User: The target is a response regulator from Rickettsiella, possibly just one domain of it: MTSIKLLVVEDTAIARKIIQVTLAPLGYSIDMTVDGKEAIKLFTENSYDFVFMDLGLPDMNGIEVTKKLRKLEKERGSSIIPIVALTAHHTEEDKDRGLAVGMQEFILKPLSKEVAQATINKYVNKE

The starting design is a 64-residue minibinder: QKRKFLFSLKMIVPKKKAEKFLKEIIEAVREWGKEELGKDVSIEIRKIEDGDYYTIYIDVYVDQ

Backbone model:
């Protein structure tokens, strides 16, 4: 069973519940964490195919985490993977900053199963 | 007494938050089992300590 490996960085209980119990039965391999520091460590130590990144993490802004992840990819010569923002609301300023650091898309929370699967397929589903 | 494996989850969470997150996930998995399968599920949990964090593996089975 070859599975797409997801990193989910999200500290709200409702979003975590939806992602964990709706996507895992579909065969994705999911690592989840709740803060930016651990997300950076996991990304350093593992290979992921896709990231959902909450912007409002308790220790860091998700946009700044993404900037660090893109720097890591560049320094290591590794592939640029899709990173998609999760946000409770969106401002034009956050969108501009997120796109500038290499986020692919912004999704309003709560994230539904259908939107999550469609988004993953959009950026990862290459046979 | 044959249990069927359904799926696994992996969480890396601060020790301080682990009890709350586990309670939330267990509740969500049980709700999912009732809604999607019409059955009770069994949940096995394994925690591995790594500094201020736990790595938590959650394996979900359907009871016969």
């Amino acid at each position: 069973m070859t599975s797409i490996k997801l990193l989910v960085v999200e500290d709200t209980a409702i979003a975590r519940k939806i992602i964990q119990v709706t996507l895992a039965p579909l065969g994705y391999s999911i690592d989840m964490t709740v803060d930016g520091k651990e997300a950076i460590k996991l990304f350093t130590e593992n290979s992921y195919d896709f990231v959902f990144m909450d912007l409002g993490l308790p220790d860091m802004n998700g946009i700044e985490v993404t900037k660090k992840l893109r720097k890591l990819e560049k320094e290591r010569g590794s592939s640029i993977i899709p990173i998609v923002a999760l946000t409770a609301h969106h401002t034009e300023e956050d969108k501009d900053r997120g796109l500038a650091v290499g986020m692919q898309e912004f999704i309003l929370k709560p994230l539904s199963k259908e939107v999550a699967q469609a988004t993953i397929n959009k950026y990862v589903n290459k046979e | 007494q044959k249990r069927k494996f359904l799926f696994s989850l992996k969480m890396i969470v601060p020790k301080k938050k682990a009890e709350k997150f586990l309670k939330e996930i267990i509740e969500a998995v049980r709700e999912w089992g009732k809604e999607e399968l019409g059955k009770d599920v069994s949940i096995e949990i394994r925690k591995i300590e790594d500094g201020d964090y736990y790595t938590i593996y959650i394996d979900v089975y359907v009871d016969q």

Where do they meet?

Advisor: The binder's first strand pairs with the target strand around M32, next to target D31, E38 and L42. The binder's helix lies against the target helix that carries R16, K17, Q20, V21 and A24. All structures and binding effects here are computed, not measured. Each variant is compared with the template, the best design so far.

User: What comes of changing the binder's F to M at position 7, P to K at position 14 and F to M at position 21?

Advisor: The variant underperforms in silico and cannot be placed reliably on the target. In the template, F7 rests on target A24 and P25, P14 on V34, and F21 on R16 and V34. Disturbing these together may loosen the fit, but no single substitution can be blamed.

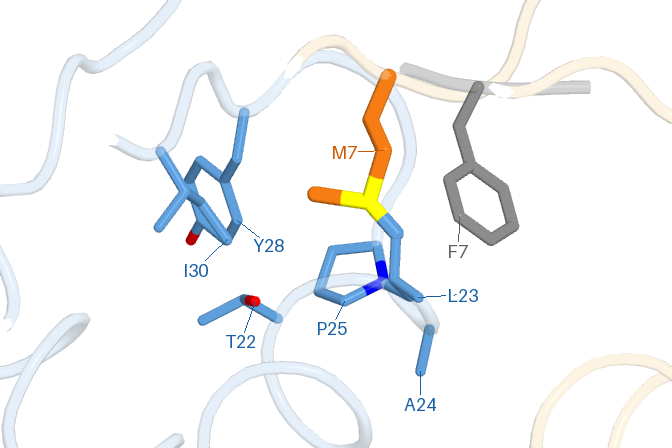
F to M at position 7 near target A24 and P25, with the old side chain gray, the new one orange and target residues blue. These views use one predicted model apiece and draw its polar contacts as dashes; some don't hold up in repeat predictions, and the text doesn't count them.

User: And F to G at position 7, K to P at position 10 and I to V at position 12?

Advisor: This scores below the template, with no dependable pose. Binder K10 and I12 normally make backbone hydrogen bonds to target M32, and K10 forms a salt bridge with D31. Proline lacks both an amide hydrogen and a charge, while the other substitutions remove nonpolar bulk, so any of them could contribute.

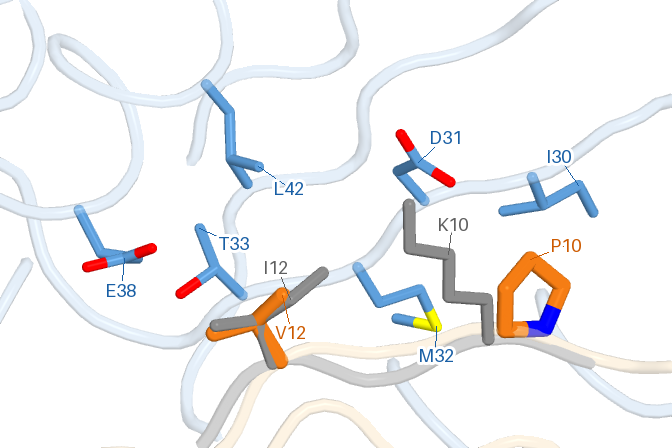
K to P at position 10 and I to V at position 12, laid onto the template's pose beside target D31, M32 and L42.

User: What about L to M at position 9, K to R at position 17 and V to F at position 29?

Advisor: The modelled interaction gets stronger, and this becomes the template. On the strand, M9 keeps target Q20 and trades A24 for I30 and M32. On the helix, where the old residues only graze the target, R17 forms a salt bridge with D11 despite nearby target R16, and F29 covers Q20, V21 and A24. Binder E31 also pairs with target K17. Packing and charge pairing may both help, though their shares are unknown.

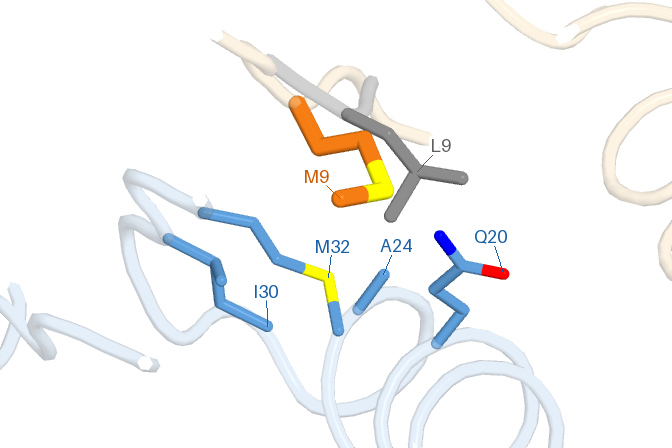
L to M at position 9 among target Q20, A24, I30 and M32.

User: How does F to N at position 21 fare?

Advisor: It is predicted to impair binding. The ring's packing against target R16 and V34 gives way to a hydrogen bond with R16, apparently a poor exchange for nonpolar contact.

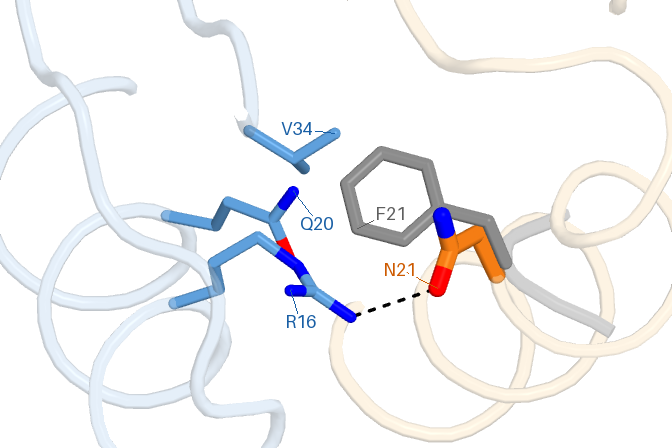
F to N at position 21 near target R16 and V34.

User: What does K to R at position 10 do?

Advisor: It comes out ahead in the prediction and is carried forward. The salt bridge with target D31 and the backbone bonds to I30 and M32 persist, and the positive charge now lies near target K5. Arginine's broad charged group may suit D31 better, but the contacts show no clear cause.

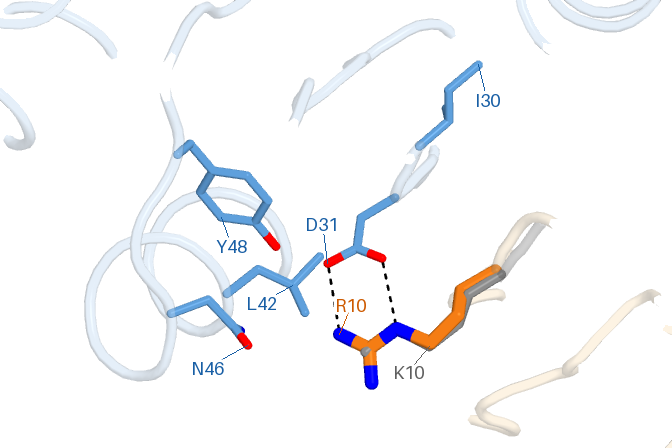
K to R at position 10 beside target I30 and D31.

User: Suppose we change M to Y at position 11, R to Y at position 17 and A to G at position 28?

Advisor: The modelled interaction gets weaker. Where M11 only brushes the target, Y11 hydrogen-bonds to Q20 and packs against M32. However, Y17 gives up the salt bridge to target D11, and G28 loses alanine's packing on K17. Those losses, and glycine's tendency to loosen helices, may outweigh the gain.

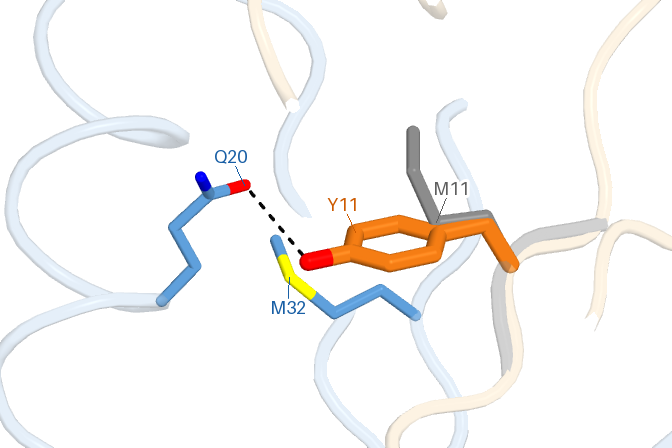
M to Y at position 11 near target Q20 and M32.

User: And F to A at position 7?

Advisor: It scores below the template. A7 touches target L23 instead of A24 and P25, and the binder shifts, gaining contacts with target T12 and N46 but losing the salt bridge to D11. The ring therefore seems to help hold the whole binder in place.

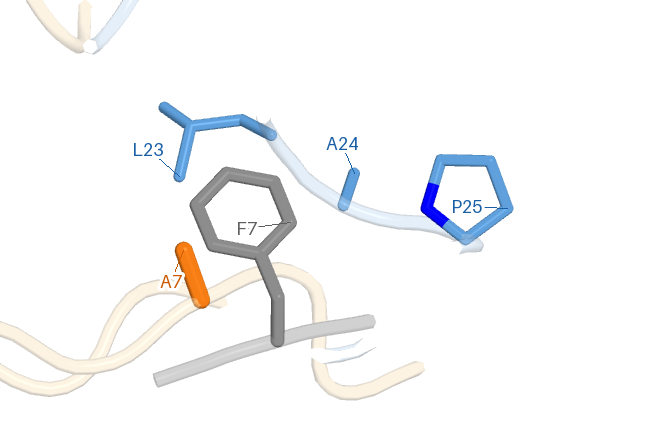
F to A at position 7 near target L23, A24 and P25.

User: What happens with E to Q at position 24?

Advisor: The variant comes out behind in the prediction. On the binder's helix, the salt bridge with target R16 becomes a neutral hydrogen bond. The two side chains are similar in size, which points to the charge as what matters.

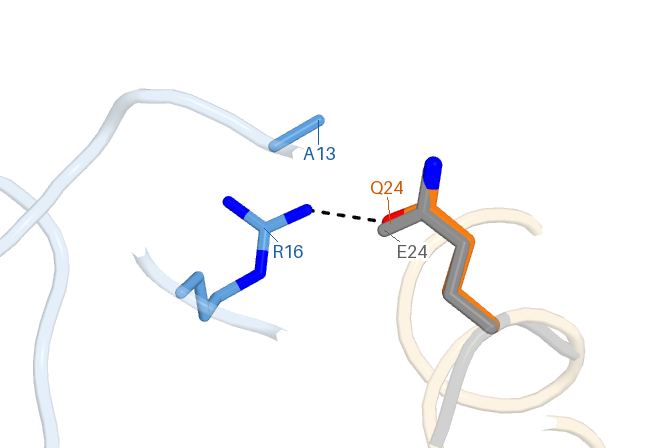
E to Q at position 24 near target A13 and R16.

User: How about D to E at position 50?

Advisor: It underperforms in silico. This residue on the binder's second strand keeps its salt bridge with target K41 and is no longer close to the like charge of E38. The contacts do not explain the drop.

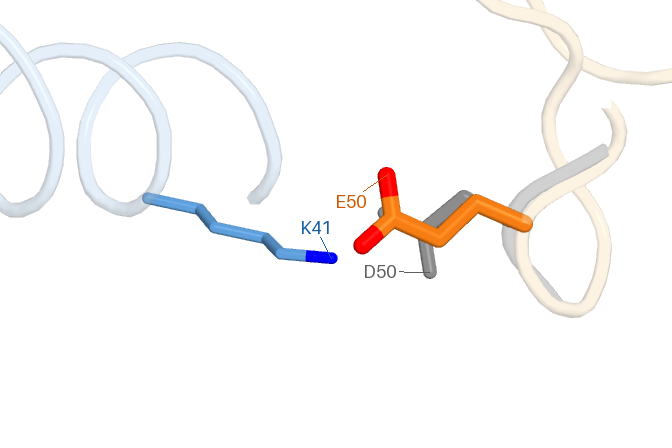
D to E at position 50 beside target K41.

User: What of M to Y at position 9, R to L at position 17 and I to N at position 25?

Advisor: Together they are predicted to impair binding, and the pose moves. Y9 keeps target I30 and M32 but swaps Q20 for I19 and L23. L17 cannot pair with target D11, and N25 loses isoleucine's packing on Q20. Binder F7, F21 and A28 also lose contacts, suggesting a wider disturbance.

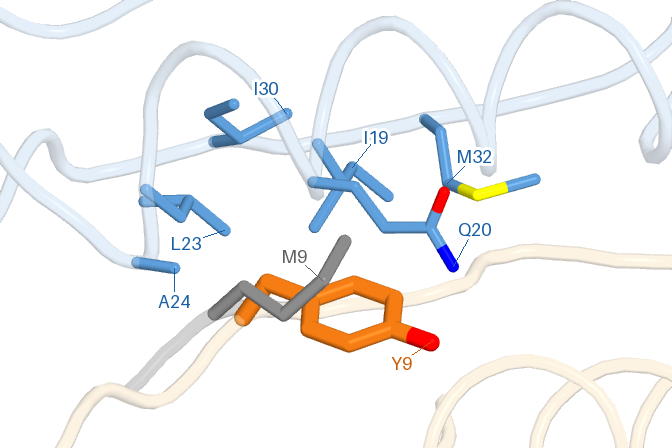
M to Y at position 9 among target I19, Q20, L23, I30 and M32.

User: And I to R at position 12?

Advisor: It scores below the template. R12 retains the backbone bonds to target M32 and T33 and the packing on L42. It gains a salt bridge with E38, but loses contact with D31 and approaches the positive K41. A compact nonpolar side chain seems better suited to this mixed surroundings.

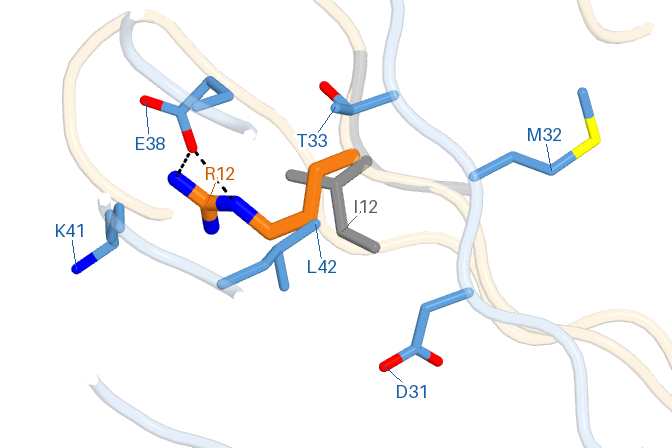
I to R at position 12 near target E38, K41 and L42.

User: What about V to L at position 13, R to I at position 17 and I to V at position 25?

Advisor: The modelled interaction gets much weaker. L13, like valine, only skims target V34. I17 packs on V34 instead of pairing with D11, and V25 no longer reaches Q20. The salt bridges from binder E24 and E31 to target R16 and K17 vanish too, so the helix plausibly loses much of its hold.

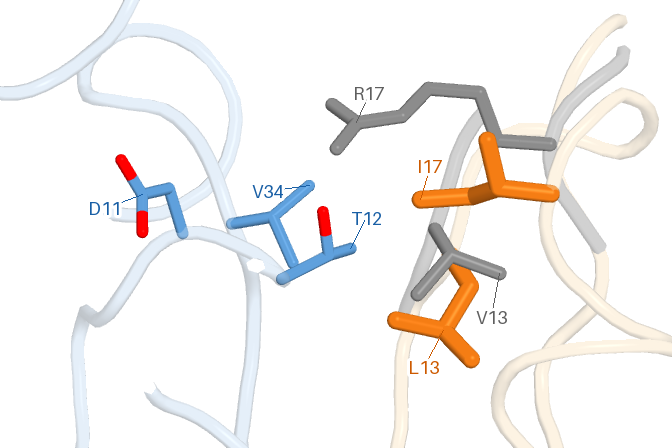
V to L at position 13 and R to I at position 17 near target D11 and V34.

User: How do F to E at position 7, R to A at position 10 and E to M at position 31 fare?

Advisor: They come out far behind in the prediction, with no trustworthy placement. The variant puts a charge where a ring meets target A24 and P25, and removes the salt bridge partners of target D31 and K17. These effects cannot be separated.

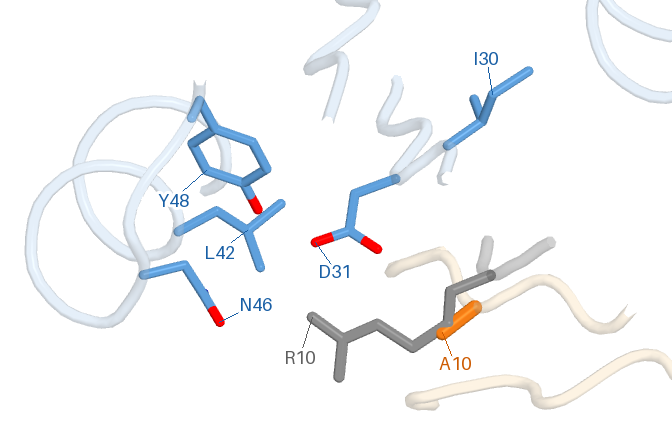
R to A at position 10, laid onto the template's pose near target I30 and D31.

User: What does I to L at position 56 do?

Advisor: It outperforms the template in silico and replaces it. Neither side chain, on the binder's third strand, makes lasting contact with the target. Elsewhere, binder M11 settles against target M32 and I25 gains a hydrogen bond to Q20 involving the backbone, while M9 leaves Q20. The effect is presumably indirect, perhaps through the binder's own packing.

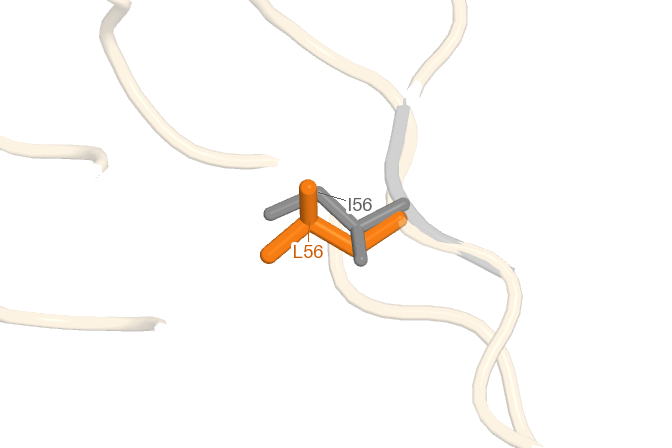
I to L at position 56, with no target residue close enough to be drawn.

User: And M to F at position 11, F to I at position 21 and I to V at position 26?

Advisor: The set is predicted to improve binding, making it the new template. F11 adds target Q20 to methionine's contacts with R16 and M32. I21 keeps R16 but releases V34, and position 26 stays off the interface. Binder M9 also regains target Q20 and A24. Fuller packing between the target's helix and strand may be the reason, though no substitution is tested alone.

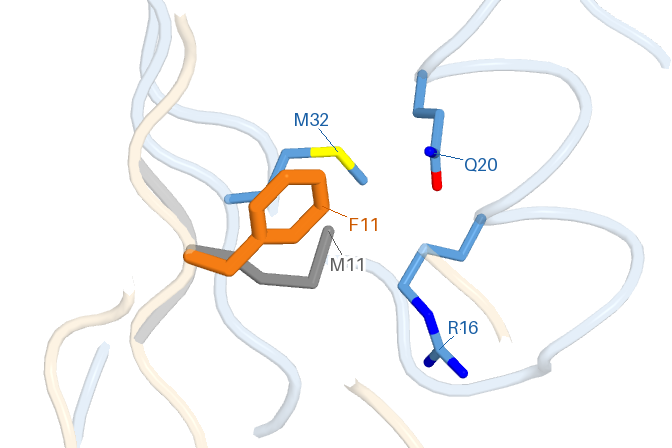
M to F at position 11 among target R16, Q20 and M32.

User: What about W to Y at position 32?

Advisor: It scores about level with the template, which stays. Both rings pack from the binder's helix onto target V21 and P25, so either seems large enough for this patch.

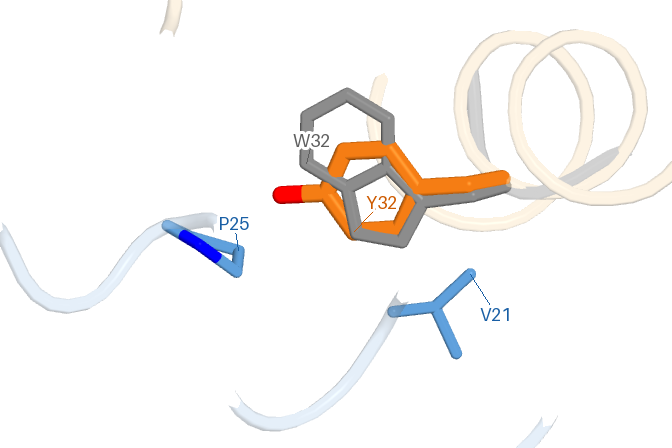
W to Y at position 32 beside target V21 and P25.

User: And V to F at position 13?

Advisor: It underperforms in silico. F13 packs on target V34, which valine hardly reaches, but binder M9, F11 and F29 lose their respective contacts with target Q20, R16 and V21. The extra bulk may unseat the central packing.

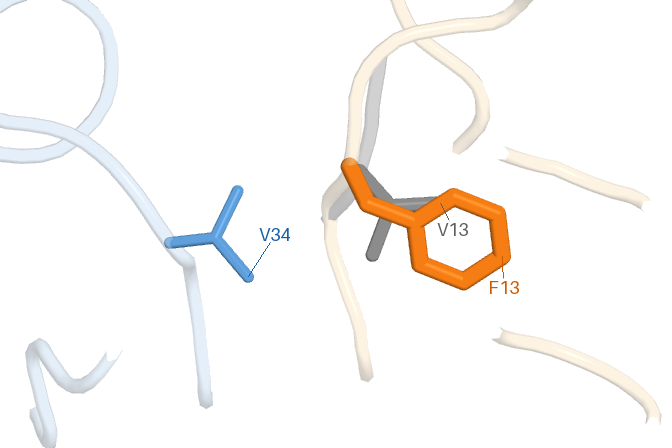
V to F at position 13 beside target V34.

User: Which design is best overall?

Advisor: The current template, which scores far above the starting design and has a confidently predicted interface. Its substitutions leave M9, R10, F11, R17, I21, V26, F29 and L56 in the binder: QKRKFLFSMRFIVPKKRAEKILKEIVEAFREWGKEELGKDVSIEIRKIEDGDYYTLYIDVYVDQ

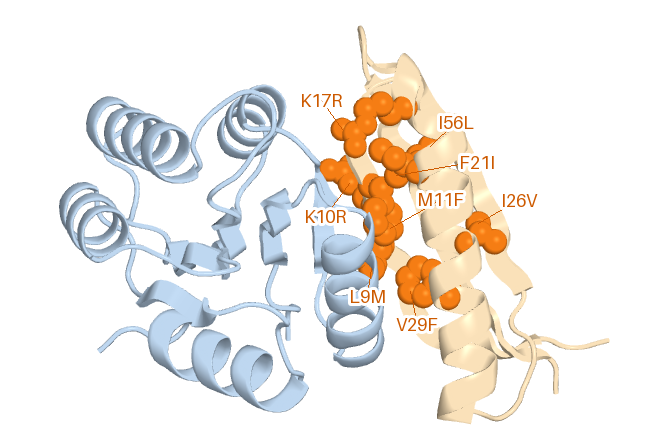
The final complex, with the target pale blue, the binder pale orange and side chains that differ from the start as orange spheres.

User: So what does this target want from a binder?

Advisor: The predictions favor a strand that pairs with target I30 to T33 through binder positions 10 and 12, with arginine at 10 facing D31 and isoleucine at 12 against L42. They favor nonpolar cover for the target's helix: F at 7, W or Y at 32, and a hydrophobic residue at 21. M9, F11 and F29 extend that cover around target Q20, though each is supported only as part of a group.

Around this packing, the favored design matches charges: binder E24 with target R16, R17 with D11, E31 with K17, and D50 with K41. Away from the interface, leucine is preferred to isoleucine at 56.

The predictions argue against alanine at 7, arginine at 12, phenylalanine at 13, asparagine at 21, glutamine at 24 and glutamate at 50. Every variant that removes the charge at 10 or 17 also falls behind, although always alongside other substitutions. A new contact is no guarantee of better predicted binding, especially when it displaces existing ones.